Side-chain swaps in a nanobody against a Povalibacter surface antigen

The binder covered a largely hydrophobic surface of a surface antigen from Povalibacter, formed by a helix, the neighbouring strands and a loop nearer the N-terminus. All structures and binding effects here came from model predictions, and experiments might show something different.

Target sequence: MNTRVLLSALAMSTVLLSSGASAAGLGFLKNSPLYYFTQADMKLMNEAARAVLDAPEPHGQREWKNPKTGYSGKVESLGNFRSADGETCRKLKLWNQAKGIESESVFPVCKTEKGDWQLASGKELTKV

Starting nanobody sequence: EVQLVESGGGLVQAGGSLRLSCVASGITFNLFALAWYRQPPGNERDWVATIFLDETSYADSVKGRFTVSRDNAKNTLYLQMNSLEPEDTATYYCWDFFDSIWGQGTLVTVSS

A model of the two together, with the target as the first chain:
């Protein structure tokens, strides 16, 4: 293999080897940091999100870093909201980076009667 | 703690249909990235379908026959399986990418 193909094969092999089981099912995200995240990266991101959601601050934020992979991200709450049904909601902004790729997503979550947070896509939210 | 419980498996004749459910319980901030995998007898787990936010993706072997969907109010992931073939025989598992957990699985047997 030529040097360029070898580097591409090594990069693809590293991605396939390191993410072969964990990246299975996320191939449609190949231009996203999430494509490269290991289970440990996903766990760190989820823990940061839970910390922001569980905190009383309406605009809390939490960074996370995985020293083993070098991947990182930031979770921010964009304030408190209320759904038309009276649910307590927040909008989360997730910024992530891996392999020189960054992404940013904003999505709404609302608190269930049991106190769990769940995705609230499509709900009309009013800022509190 | 987060738990995933699959149901809806069973014995079905080739050409038939089944609908699988995966109910999440516990603290689940991010039922945003969920998948179905299957493990045929004596083999490794194979990816079947993923739903991430509003996007779905399917393995080539099930495209056009299987549909993944989600009901966020019920914390439930579904897999509608149509035109079942004997090769679809497997234990079906749901996977939560963000919590990194598997369900216990539900067995689907497709007889010829």
């Amino acid at each position: 293999m030529n040097t360029r193909v070898l580097l591409s094969a090594l990069a693809m092999s590293t991605v396939l080897l390191s993410s072969g089981a964990s990246a299975a099912g996320l191939g449609f995200l190949k231009n996203s940091p999430l494509y490269y995240f290991t289970q440990a990266d996903m766990k760190l991101m989820n823990e940061a999100a839970r910390a922001v959601l569980d905190a009383p601050e309406p605009h809390g934020q939490r960074e996370w870093k995985n020293p083993k992979t070098g991947y990182s991200g930031k979770v921010e709450s964009l304030g408190n909201f209320r759904s038309a049904d009276g649910e307590t909601c927040r909008k989360l902004k997730l910024w992530n980076q891996a392999k020189g790729i960054e992404s940013e997503s904003v999505f709404p979550v609302c608190k269930t009667e049991k106190g769990d947070w769940q995705l609230a896509s499509g709900k009309e939210l009013t800022k509190v | 703690e987060v738990q995933l419980v699959e149901s809806g498996g069973g014995l079905v004749q080739a050409g038939g249909s089944l609908r699988l459910s995966c109910v999440a319980s516990g603290i689940t901030f991010n039922l945003f990235a969920l998948a179905w995998y299957r493990q045929p007898p004596g083999n490794e787990r194979d990816w079947v379908a993923t739903i991430f936010l509003d996007e779905t993706s399917y393995a080539d072997s099930v495209k056009g026959r299987f549909t993944v969907s989600r009901d966020n109010a019920k914390n439930t992931l579904y897999l509608q399986m149509n035109s079942l073939e004997p090769e679809d025989t497997a234990t079906y598992y749901c996977w939560d990418f963000f919590d990194s957990i598997w369900g216990q699985g539900t067995l689907v047997t497709v007889s010829s």

Numbering ran sequentially along each chain, without an antibody scheme. At the start, the binder's CDR1 lay against the target's helix and strands, CDR2 covered the loop around target Phe28 and reached target Leu119, and CDR3 touched the same loop and the helix near target Met42. Each variant was built on the running best and compared with it.

With I27P+F29Y, both in CDR1, predicted binding was unchanged, and the starting design remained the running best. Binder Phe29 had sat among target Ala49, Leu53, Leu92 and Val109. Tyrosine kept most of that packing, exchanged Leu92 for Trp117 and hydrogen-bonded to the backbone of target Asn46, while binder position 27 stayed peripheral. The binder also shifted and lost its backbone hydrogen bonds to target Gln118, so gains and losses may have cancelled.

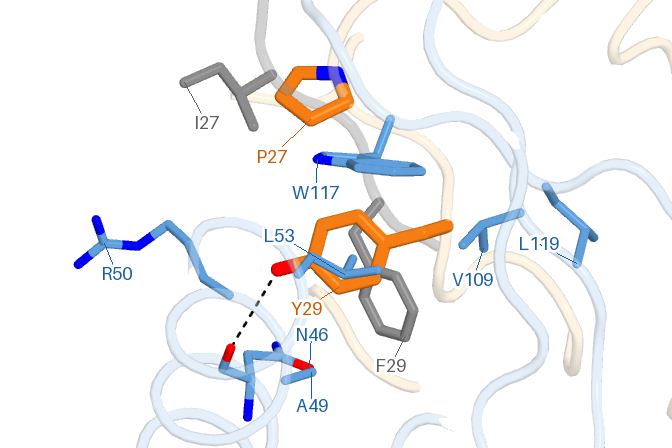
I27P+F29Y near target Asn46, Ala49, Leu53 and Trp117, with old side chains in gray, new ones in orange and target residues in blue. These views use one predicted model apiece and draw its polar contacts as dashes; the text counts only contacts that most of the models share.

S57A, in CDR2, was predicted to be neutral and was not kept. Alanine lay against target Phe28 as serine had, suggesting that the hydroxyl contributed little there.

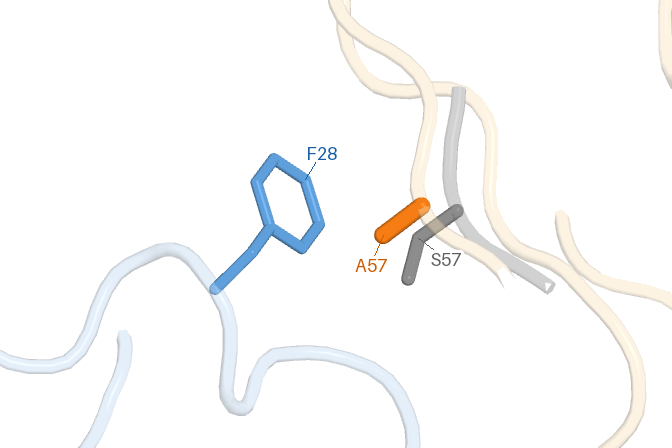
S57A beside target Phe28.

F29Y on its own ranked worse and was dropped. No reliable pose emerged to compare with the phenylalanine's hydrophobic packing. A hydroxyl can be costly to bury among aliphatic side chains, but the same tyrosine had been tolerated alongside Pro27, so any penalty seemed to depend on the surrounding loop.

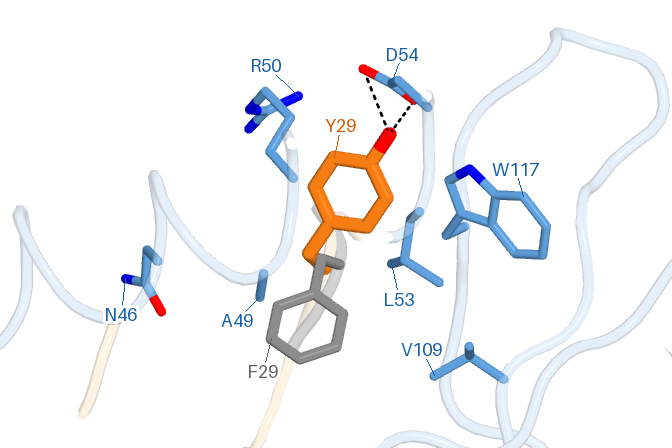
F29Y with target Ala49, Arg50, Leu53 and Val109.

N30D left predicted affinity about the same and was set aside. This CDR1 asparagine had only grazed target Asn46, and aspartate made no consistent contact, leaving its charge without a target partner. New contacts elsewhere, including hydrogen bonds from binder Tyr37 to the target backbone, brought no net benefit.

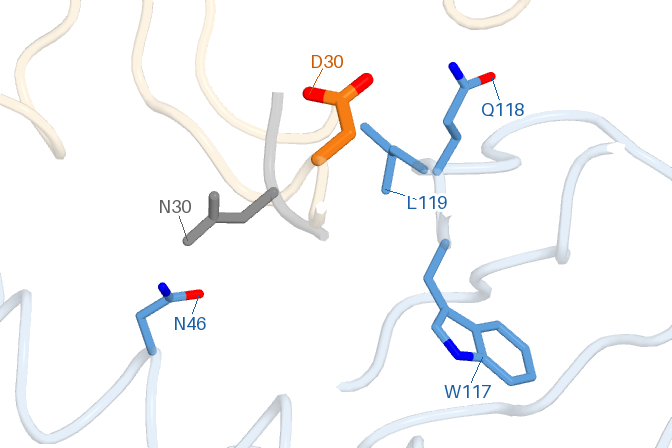
N30D near target Asn46, Trp117 and Gln118.

Computed binding went down with F32E+T50Y, which was discarded. In CDR1, Phe32 had rested on target Phe107 and Leu119. In CDR2, Thr50 had hydrogen-bonded to the backbone of target Gly25 and touched target Phe28. The variant's pose was uncertain, and either a charge near hydrophobic strand residues or a bulky ring against the loop could have been responsible.

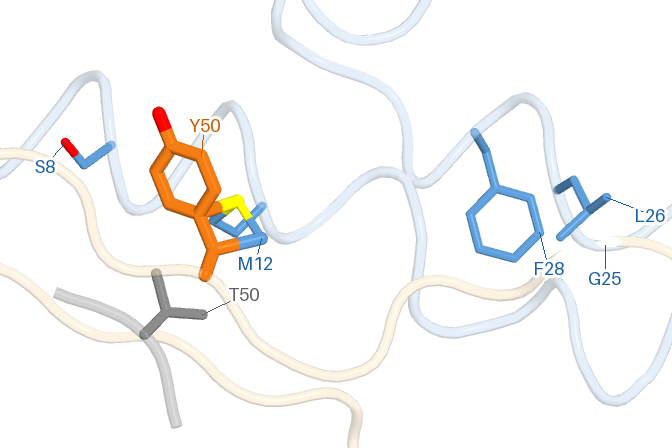
T50Y beside target Gly25, Leu26 and Phe28.

L53M+W95H ranked about the same and was not adopted. Binder Leu53, in CDR2, had contacted target Leu119, whereas Trp95, in CDR3, had no stable target partner. The new side chains could not be placed with confidence, so contacts offered no explanation.

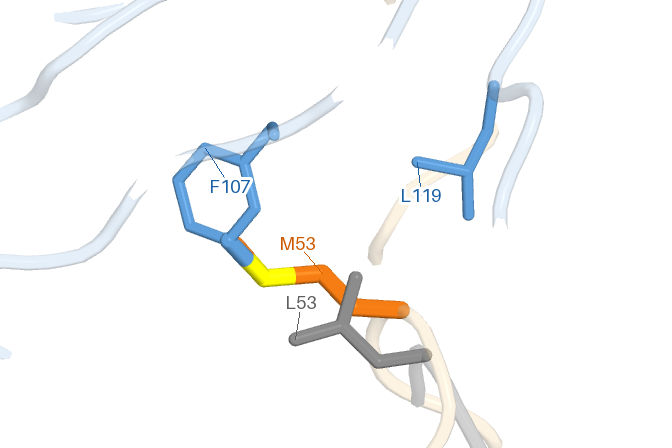
L53M near target Phe107 and Leu119.

Predicted binding was unchanged by F29S+F52Y, and the starting design stayed in place. Serine gave up the hydrophobic packing of binder Phe29 and only brushed target Asn46 and Trp117. In CDR2, Tyr52 kept the phenylalanine's contacts with target Phe28 and Leu34 but lost target Leu29. New CDR3 contacts with target Ser22 and Asn46 may have compensated, though it remained unclear why removing so much packing cost so little.

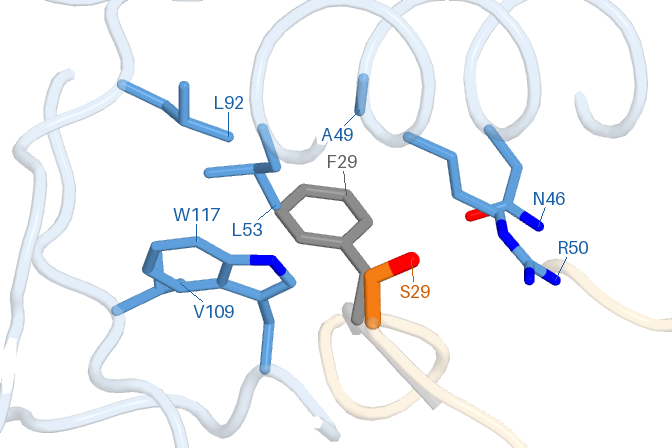
F29S with target Asn46, Ala49, Leu53 and Trp117.

L53I+S57G increased predicted affinity and became the running best. Binder Ile53 retained the leucine's contact with target Leu119 and added target Phe107, while Gly57 withdrew almost entirely from target Phe28. The pose shifted, and framework Trp47 met that ring as binder Phe52 left it. A branched hydrophobic side chain plausibly suited the strand surface, but the glycine could also have helped by letting CDR2 settle differently.

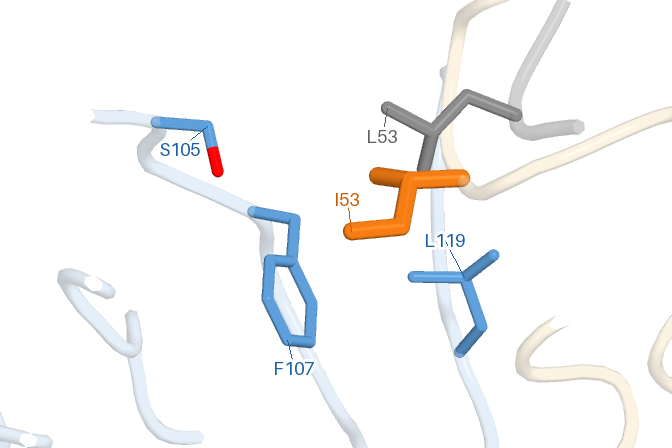
L53I beside target Ser105, Phe107 and Leu119.

D54H, also in CDR2, was predicted to be neutral and was not retained. Aspartate had hydrogen-bonded to target Ser121, and histidine found no lasting partner. As the binder moved, its Phe29 gained target Arg50. The hydrogen bond was apparently dispensable or offset by the rearrangement.

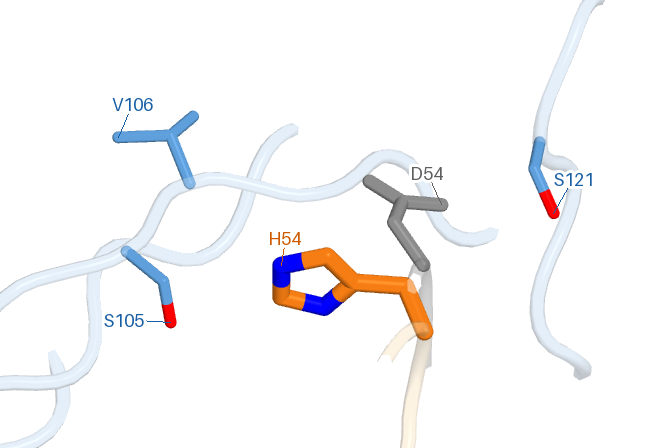
D54H near target Ser105, Val106 and Ser121.

G57R+F97M reduced predicted binding and was rejected. Binder Gly57 had been at the fringe of target Phe28, and Phe97, in CDR3, had covered target Gly25 and Leu26. Without a dependable pose, the cost of a long, charged side chain at 57 could not be separated from that of losing the ring at 97.

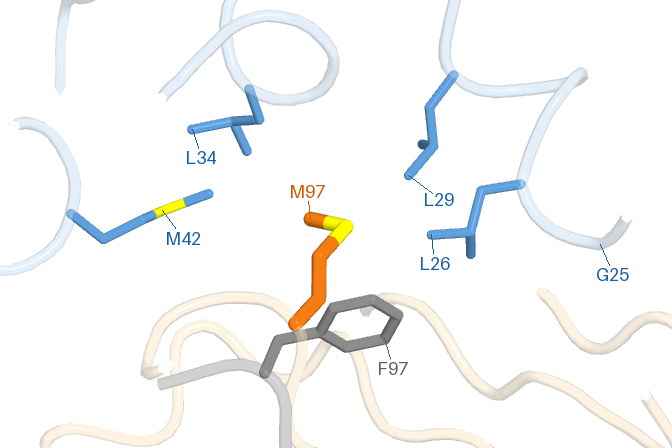
F97M with target Gly25, Leu26 and Met42.

N30G+T50I ranked worse, again with an uncertain pose, and was dropped. Binder Asn30 had only skimmed target Trp117, Gln118 and Leu119, but glycine could have loosened CDR1. Isoleucine lacked the hydroxyl with which binder Thr50 could bond to the backbone of target Gly25. As with tyrosine, a larger replacement at 50 accompanied a decline, although neither was tested alone.

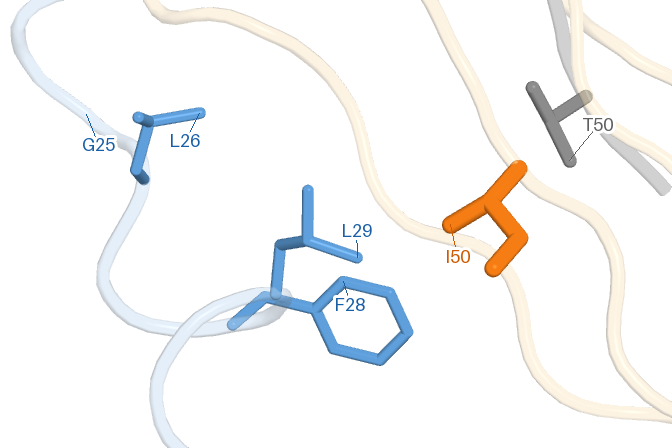
T50I beside target Gly25, Leu26 and Phe28.

Computed binding went up with A33I, which was carried forward. The CDR1 alanine had made no consistent target contact, whereas isoleucine reached target Leu26 and Met42 as the pose adjusted. This single swap probably filled a hydrophobic gap between the target's loop and helix.

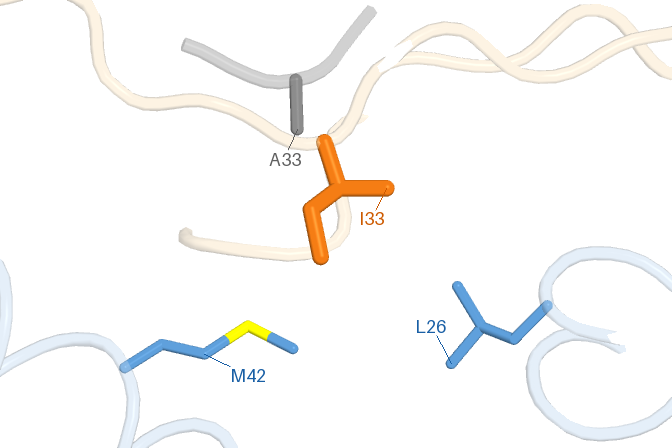
A33I with target Leu26 and Met42.

L31F+F97L was predicted to be deleterious and was not kept. In CDR1, Leu31 had touched target Phe107, while phenylalanine also reached target Met45, Asn46, Ala49 and Leu94 and formed a backbone hydrogen bond to Asn46. Binder Leu97 kept target Leu26 and gained Leu16, but lost the ring's contacts with Ser22 and Gly25. The broader contact at 31 was therefore no guarantee of benefit, and either crowding there or the loss of aromatic surface at 97 might have mattered.

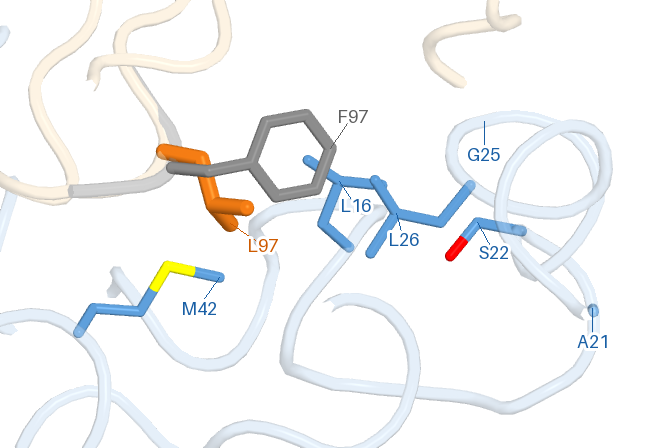
F97L near target Leu16, Ser22, Gly25 and Leu26.

Predicted affinity decreased with I53M, so isoleucine stayed. Both side chains touched target Phe107, but with methionine the binder shifted, losing the hydrogen bond from its Asp54 to target Ser121 and the contact of its Phe97 with target Gly25. The more rigid, beta-branched isoleucine may have held CDR2 in a better position, consistent with methionine having offered no gain in the earlier pair.

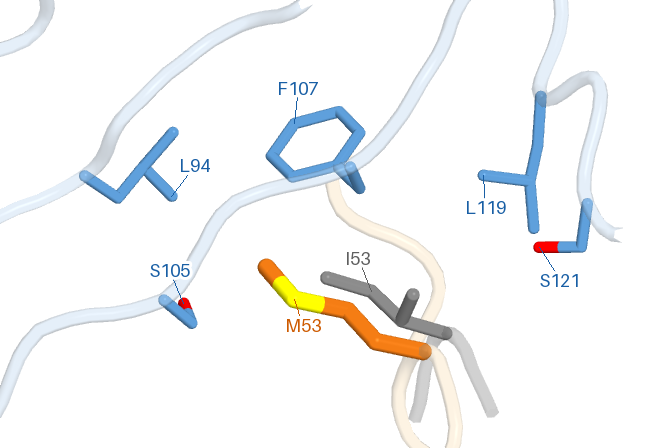
I53M with target Leu94, Phe107 and Ser121.

F97Y+F98L, both in CDR3, improved predicted binding and became the running best. Binder Tyr97 kept target Leu26 but traded Ser22 and Gly25 for Gln39 and Met42 on the helix, adding a backbone hydrogen bond to Gln39. Leu98 preserved the phenylalanine's contacts with target Met42, Lys43 and Asn46. In the shifted pose, binder Leu31 gained target Met45 and a backbone hydrogen bond to Asn46. The pair seemed to seat the binder more closely along the helix, though neither swap could be credited alone.

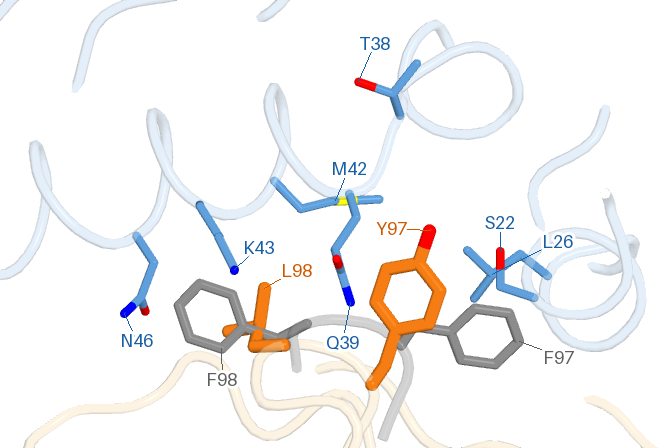
F97Y+F98L with target Leu26, Gln39, Met42, Lys43 and Asn46.

F29L ranked worse and was discarded. By then binder Phe29 lay against target Ala49, Arg50, Leu53, Val109 and Trp117, with backbone hydrogen bonds to Asn46 and Arg50. Leucine lost those bonds along with Ala49 and Val109, and binder Leu31 lost its hold on the helix. The ring probably helped position CDR1 in this design, even though the earlier serine pair had tolerated its absence.

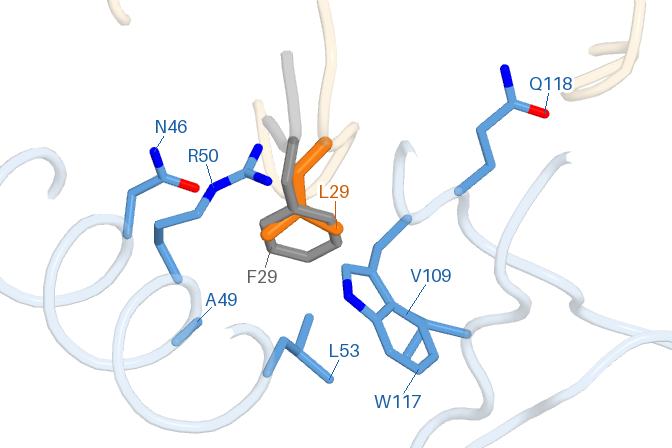
F29L with target Ala49, Arg50, Val109 and Trp117.

F32L+Y97W was predicted to be beneficial and was kept. Binder Leu32 gave up the phenylalanine's contact with target Leu119. Trp97 retained target Gln39 and Met42 and the backbone hydrogen bond, while exchanging target Leu26 for Thr38. Binder Asn30 now touched target Asn46 and hydrogen-bonded to Arg50. The larger indole may have suited the start of the helix, or the smaller residue at 32 may have let CDR1 move into place.

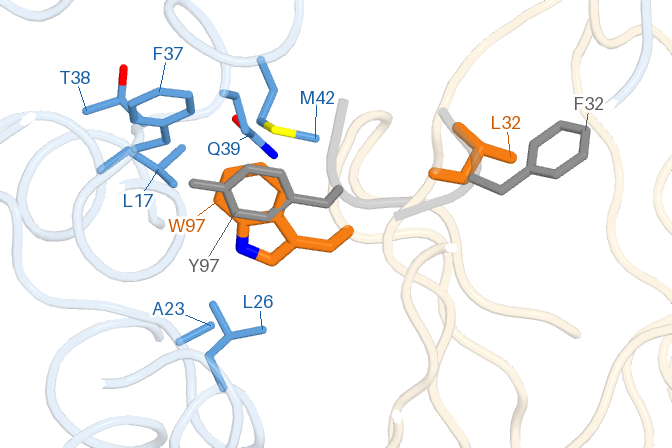
F32L+Y97W near target Leu26, Thr38, Gln39 and Met42.

The overall best design carried F32L+A33I+L53I+S57G+F97W+F98L. It ranked far better than the start, and its interface was predicted with confidence.

Final nanobody sequence: EVQLVESGGGLVQAGGSLRLSCVASGITFNLLILAWYRQPPGNERDWVATIFIDETGYADSVKGRFTVSRDNAKNTLYLQMNSLEPEDTATYYCWDWLDSIWGQGTLVTVSS

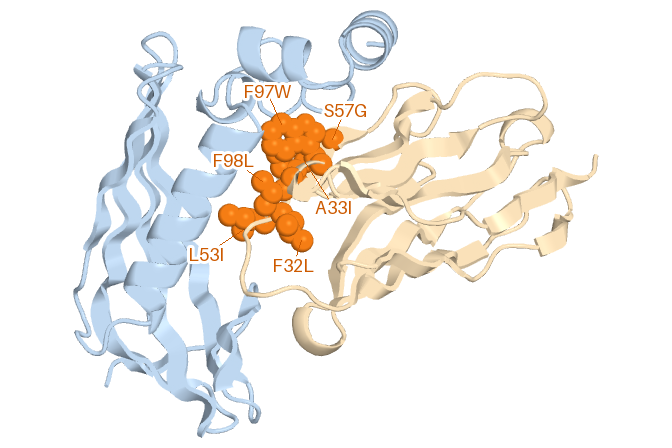
The whole final complex, with the target in pale blue, the binder in pale orange and side chains that differ from the start as orange spheres.

For this target, the predictions favored hydrophobic coverage of the helix and strands, supported by hydrogen bonds involving the backbone. In CDR1, that meant phenylalanine at 29 against target Arg50, Leu53, Val109 and Trp117, leucine at 31 against target Met45, Leu94 and Phe107, and isoleucine at 33 between target Leu26 and Met42. In CDR2, they favored isoleucine at 53 on target Phe107 and Leu119, with a small hydroxyl-bearing threonine retained at 50 beside the backbone of target Gly25. In CDR3, they favored a large aromatic at 97 against target Thr38, Gln39 and Met42, with leucine sufficient at 98. Binder positions 30 and 54 tolerated polar substitutions, and 57 accepted small residues.

The clearest swaps to avoid, each predicted to be deleterious alone, were leucine or tyrosine for binder Phe29 and methionine for binder Ile53. The predictions also disfavored larger residues at 50, non-aromatic residues at 97, glycine at 30, phenylalanine at 31, glutamate at 32 and arginine at 57, but those were tested only in pairs, so their individual effects remained uncertain.